Biochemist: The target is flagellar assembly factor FliW 1 from Helicobacter pylori: MNYFLKAPILGFEHINEVRLEKIDSLFSRLMGQTNSPMALDMVLVNPYCLREYSFVIPKYIELLLELDSHSKVEVYCVVVLQKNLEDSMVNFLAPLVFNSKNGFGAQVALSMMDYPDFGFRDPLKSFVVKERERA

The starting binder is a nanobody: QVQLQESGGGLVQAGGSLRLSCAASGTNFEDRFFGWYRQAPGKEREFVATIYPGDLITYADSVKGRFTISRDNAKNTVYLQMNSLKPEDTAVYYCAVGDLESLTPSYWGQGTQVTVSS

Co-folded model of the target and the binder:
Amino acid sequence: MNYFLKAPILGFEHINEVRLEKIDSLFSRLMGQTNSPMALDMVLVNPYCLREYSFVIPKYIELLLELDSHSKVEVYCVVVLQKNLEDSMVNFLAPLVFNSKNGFGAQVALSMMDYPDFGFRDPLKSFVVKERERA
Amino acid sequence: QVQLQESGGGLVQAGGSLRLSCAASGTNFEDRFFGWYRQAPGKEREFVATIYPGDLITYADSVKGRFTISRDNAKNTVYLQMNSLKPEDTAVYYCAVGDLESLTPSYWGQGTQVTVSS
């Protein structure tokens, strides 16, 4: 699905249109929709599959995304891939929030002071070992 | 060039079982992730199951506990064992393969039809 970013992704402030493609229940791909050779191309993870995860969406983000009681909100975290997939690093402090009803998205910056159990460099293996044992 | 060939589809009554196969050629099978996806008429293609090297496996909620994905590296083949089939499982099932650098399904099979009758 295509999204317009109402607040930018850190490091990609020139990108305001992206395409989000689901790979599976855990991973998705996010691609910039611009002619720029410096196009955004990153992997996202569903944080709710990895851990207990919740945060308060800041009011200004609610307004930018036009969130209401009928909105379908989707939340993802950026993962930095490593050669060994299980060593890939997840950033829980900077979730991406999408309103799939209107096609708006934003990256939210969370404070470690408000969310001390969230890290921006947590390896996947810390969370997915439980998933392998279940499968 | 990578080629994927699905087989094992067919007509089955509800509560029955099928085993789908996906034979892969032209790729380093052991370093790739594989997935099963399905598309019912008039619907978007949906994720069913994925398998990564090191046996990291994910399932769609709708199939968890009924479907099992597996791989046989010696035969370069991925399987989907489908048990307790429901009419809602009726779809064309596609095998896909992707690399671990981008986690992007890059090659798709032609699909195999699964029809579950009540």

Where does it sit?

Structural biologist: On the target's stretch from I23 to F27, with R29, V43, L81 to L85 and V128 to R132 around it. The nanobody uses its CDR loops and framework residues Y37 and F47. Numbering runs sequentially along each chain, without an antibody scheme. All structures and binding outcomes here are predictions, and none is a measurement.

Biochemist: The first round makes Y52V and G54S in the binder's CDR2. What do the original residues do?

Structural biologist: Y52 hydrogen-bonds to the target's D24 and rests against its F27 and L85, while the G54 backbone bonds to target R132. The pair is predicted to impair binding severely, leaving no reliable placement. Valine has neither tyrosine's reach nor its hydroxyl, though serine may share the blame.

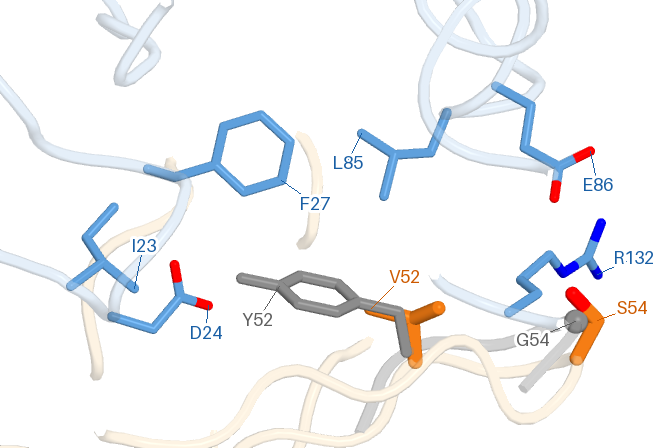
Y52V and G54S overlaid on the parent's pose near target D24, F27, L85 and R132, with old side chains gray, new ones orange and target residues blue. Each close-up shows one of several predicted models, with close polar atoms joined by dashes; the discussion ignores those that don't recur across predictions.

Biochemist: What about L56I, also in CDR2?

Structural biologist: L56 lies against the target's L26 and V128. Computed binding is essentially unchanged, so leucine stays. Isoleucine keeps V128 and trades L26 for L85 and E86, apparently an even exchange.

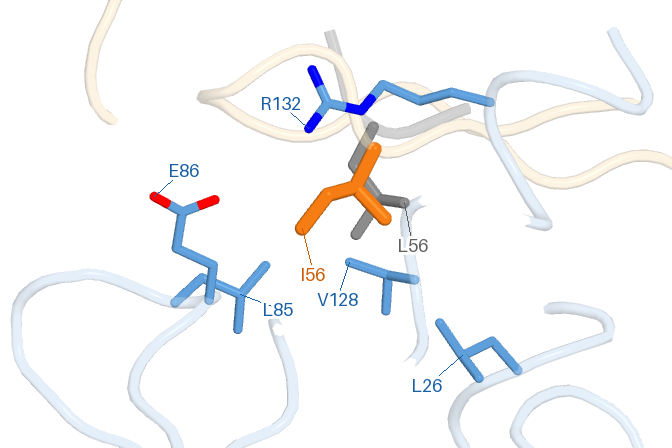
L56I with target L26, L85, E86 and V128.

Biochemist: And Y52F with T58I?

Structural biologist: Y52 is the D24 partner, and T58, further along CDR2, touches target L26. This variant scores far below the parent sequence, and its position is uncertain. Phenylalanine keeps the ring but cannot hydrogen-bond to D24. That could explain it, as could isoleucine's extra bulk.

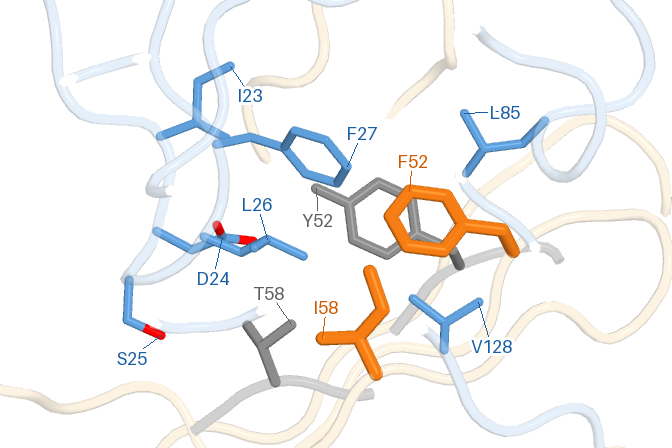
Y52F and T58I with target D24, L26, F27 and L85.

Biochemist: How do Y52L and G54T fare?

Structural biologist: They replace the ring against target F27 and L85 and the glycine bonded to R132. Computed binding drops sharply, with no dependable complex. Leucine is hydrophobic but offers D24 no hydroxyl, and threonine restricts the backbone more than glycine. Either might matter.

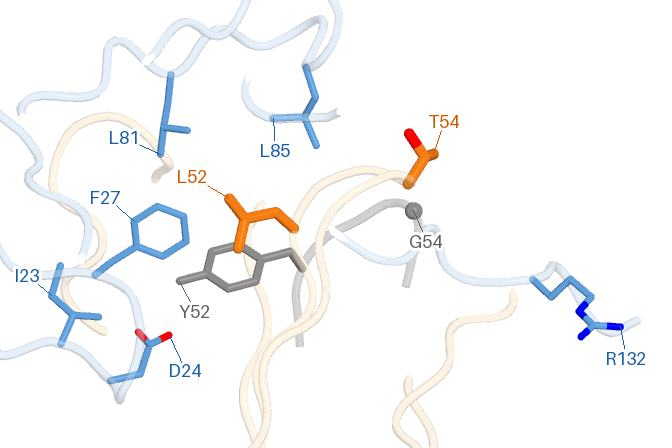
Y52L and G54T with target D24, F27, L85 and R132.

Biochemist: Next, G54S with S102L in CDR3?

Structural biologist: G54 has its backbone bond to R132, and S102 only grazes the target's R29 and V43. Computed binding goes down. S54 loses that bond and just brushes target E86, while L102 still only grazes R29. Glycine's flexibility may suit this loop, but the mutations aren't separated.

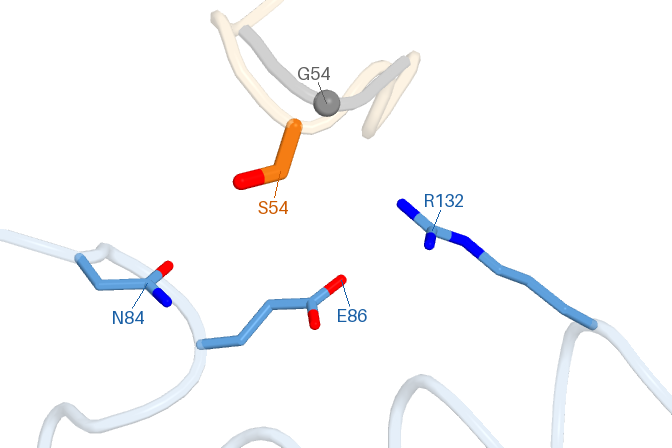
G54S with target N84, E86 and R132.

Biochemist: What happens with T50N and L56Q?

Structural biologist: T50, in CDR2, sits against target D24 and hydrogen-bonds to it, and L56 covers L26 and V128. Together the mutations are predicted to impair binding heavily, and no trustworthy arrangement emerges. Asparagine may miss threonine's bonding geometry, and glutamine brings a polar group to a hydrophobic patch.

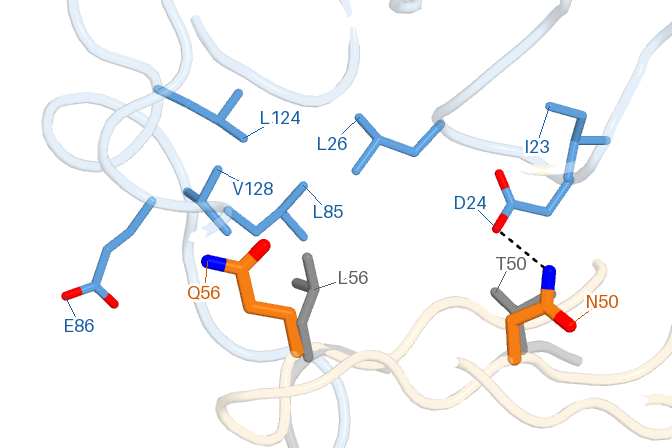
T50N and L56Q with target D24, L26 and V128.

Biochemist: And T50D alone?

Structural biologist: It replaces that same hydroxyl at D24, and scores far below the parent sequence, without a credible pose. The target's aspartate probably needs a compact hydrogen-bond donor here. Another aspartate normally cannot donate, and would repel it too.

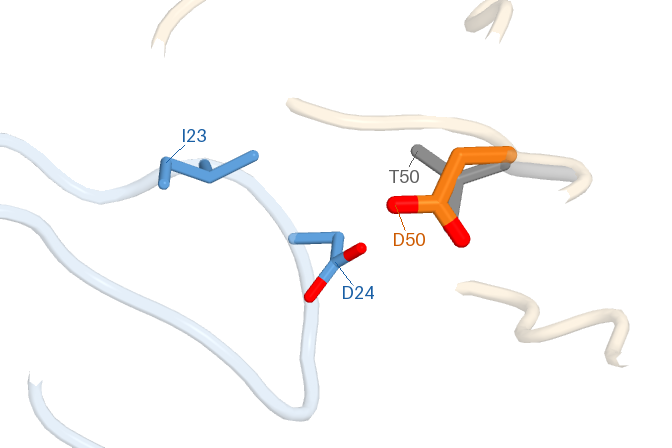
T50D overlaid on the parent's pose beside target I23 and D24.

Biochemist: What does T58V do?

Structural biologist: T58 leans on target L26. The mutation is predicted to improve binding and enters the parent sequence. V58 keeps L26 and also contacts D24. Valine has threonine's shape with a methyl in place of the hydroxyl, which likely suits the neighbouring leucine without adding bulk.

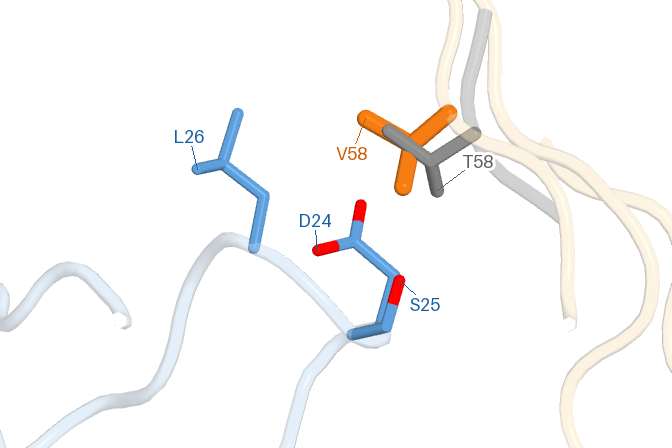
T58V with target D24, S25 and L26.

Biochemist: Then S102T and P105L, both in CDR3?

Structural biologist: S102 has only a glancing contact with target R29, as P105 does with I23. Computed binding goes up, and both are carried forward. The T102 backbone now hydrogen-bonds to R29, while L105 still just skims I23. The loop may settle better against R29, through either mutation or both.

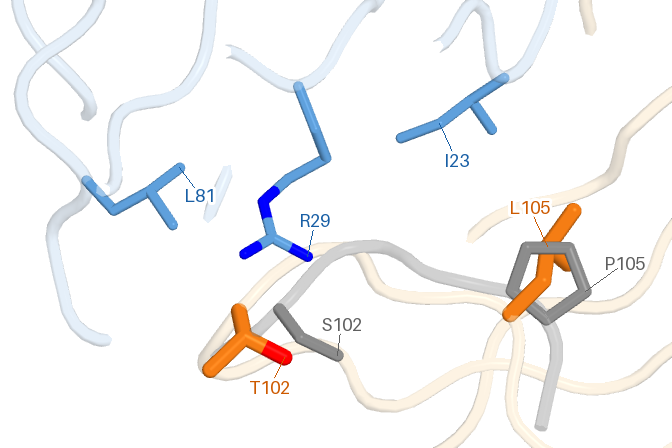
S102T and P105L with target I23, R29 and L81.

Biochemist: How about I57F with T104Y?

Structural biologist: I57, in CDR2, has no consistent partner, while T104, in CDR3, lies against target R29 and hydrogen-bonds to it. The variant scores level with the parent sequence and isn't kept. F57 brushes target E131, Y104 meets R29 without the bond, and binder L56 loses a contact with target F27. Small gains and losses may cancel.

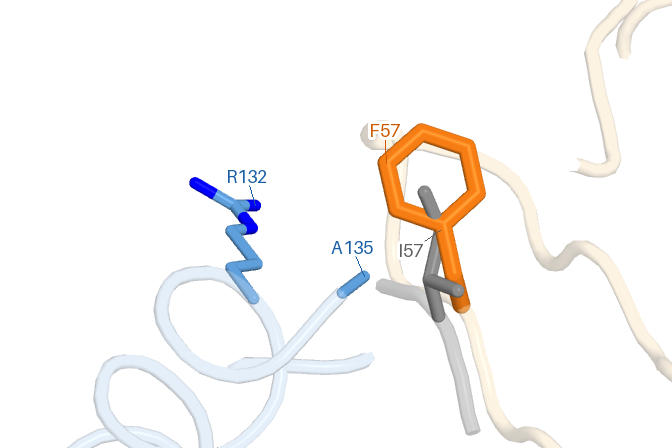
I57F with target R132 and A135.

Biochemist: And D31R, in CDR1?

Structural biologist: D31 makes no lasting contact with the target. Computed binding holds steady, so the parent sequence stands. Arginine finds no regular partner either, presumably why reversing the charge matters so little.

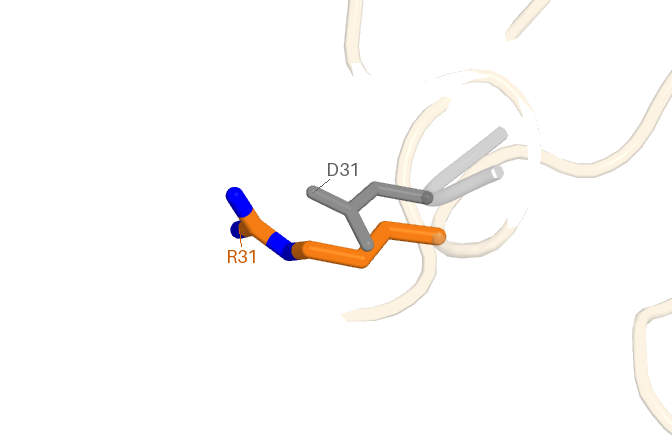
D31R, with no target residue close enough to draw.

Biochemist: What comes of F33V, Y52L and L105P together?

Structural biologist: F33, in CDR1, rests on target I23, which L105 lightly touches, and Y52 spans D24, F27 and L85. Computed binding falls steeply, and the nanobody has no convincing placement. Removing both rings probably strips much of the hydrophobic contact, along with the tyrosine's bond to D24, though no single mutation can be blamed.

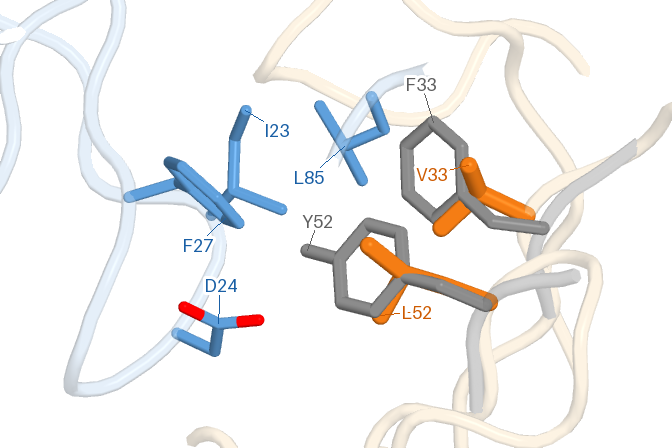
Y52L and F33V overlaid on the parent's pose near target I23, D24, F27 and L85.

Biochemist: And D31R combined with L100E and T104R?

Structural biologist: D31 has no stable partner, L100 in CDR3 grazes target L81 and L85, and T104 bonds to R29. The combination scores above the parent sequence and replaces it. E100 lies against L85 and hydrogen-bonds to its backbone, binder L103 also reaches L85, and R31 brushes target K83 and N84. The closer fit around L85 is a plausible cause, but the credit can't be assigned. R104 sits against R29, positive beside positive, so its contacts don't explain the gain.

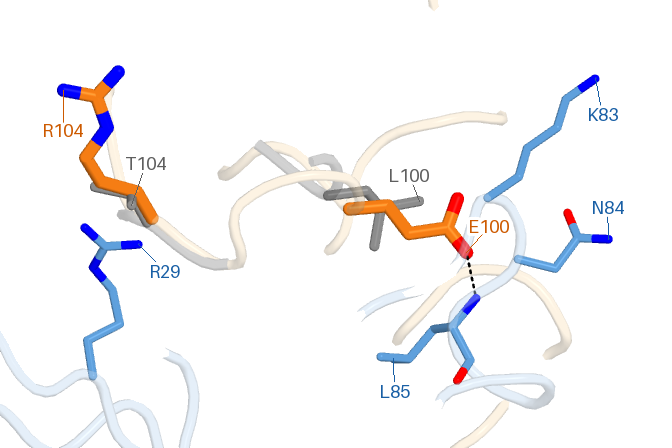
L100E and T104R with target R29, K83, N84 and L85.

Biochemist: What about D55G and D99P?

Structural biologist: D55, in CDR2, skims target E131 and R132, and D99, in CDR3, has no steady partner. They are predicted to leave binding about the same, and neither is adopted. G55 still brushes E131, and P99 stays out of contact. Elsewhere, L103 gains target I23 while T102 loses its bond to R29, perhaps a balanced trade.

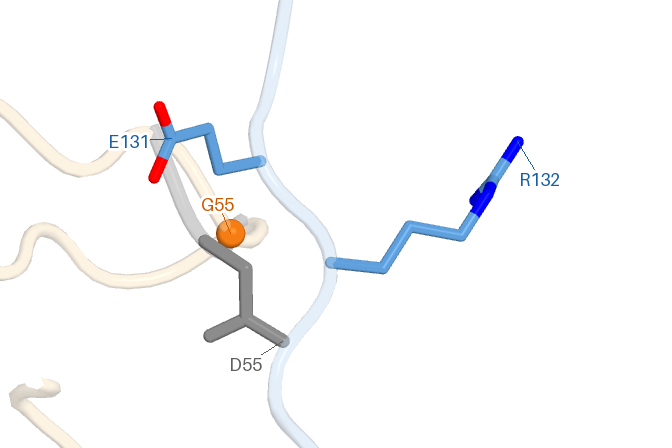
D55G with target E131 and R132.

Biochemist: And L56S with I57L?

Structural biologist: In this parent sequence, L56 covers target L26, F27 and V128, and I57 lies against E131. The pair is predicted to impair binding greatly, with no reliable pose. Serine is probably too small and polar for that patch, which fits the results with isoleucine and glutamine, although I57L may contribute.

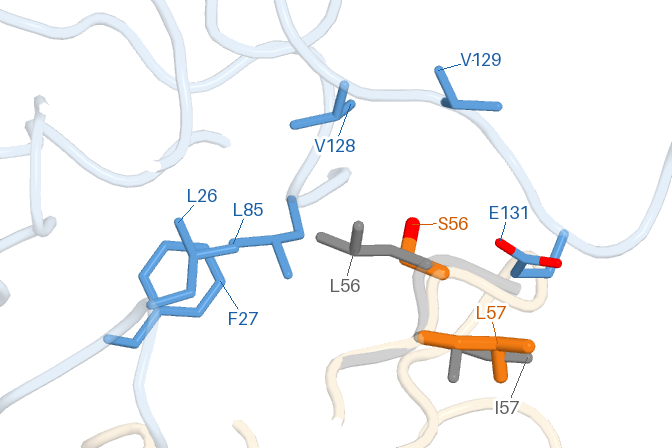
L56S and I57L overlaid on the parent's pose near target L26, F27, V128 and E131.

Biochemist: Which design comes out best overall?

Structural biologist: The one carrying D31R, T58V, L100E, S102T, T104R and P105L. Its computed binding is far above the starting design's, and its interface is confidently predicted: QVQLQESGGGLVQAGGSLRLSCAASGTNFERRFFGWYRQAPGKEREFVATIYPGDLIVYADSVKGRFTISRDNAKNTVYLQMNSLKPEDTAVYYCAVGDEETLRLSYWGQGTQVTVSS

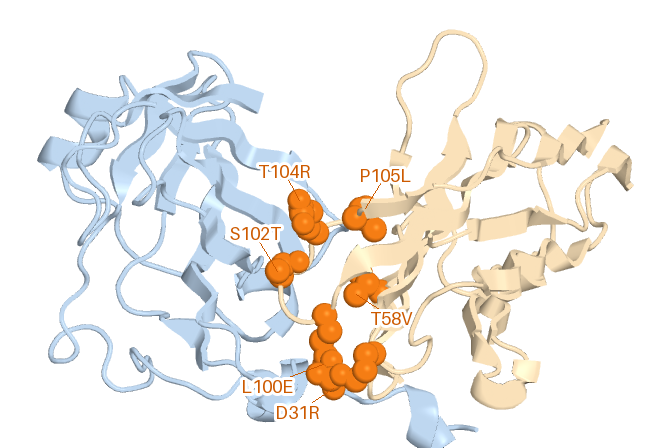
The final complex, with the target pale blue, the binder pale orange and side chains that differ from the start as orange spheres.

Biochemist: So what does this target want from a binder?

Structural biologist: The predictions favor hydroxyl donors for the target's D24, supplied by T50 and Y52, surrounded by hydrophobic contacts. Y52's ring meets target F27 and L85, leucine or isoleucine at binder position 56 reaches V128, and a compact valine at 58 suits L26. Binder F33 and F47 cover the stretch from I23 to S25, and Y37 bonds to the I23 backbone, though none of these is varied alone.

In CDR3, the favored design sets L103 against target F27, V43, L81 and L85, with hydrogen bonds from E100 to the L85 backbone and from the T102 backbone to R29. Binder positions 31, 55, 99 and 104 appear more tolerant.

The clearest thing to avoid is an aspartate at 50, facing D24. The predictions also disfavor replacing Y52 or G54 and putting a polar residue at 56, although those warnings all rest on combined mutations.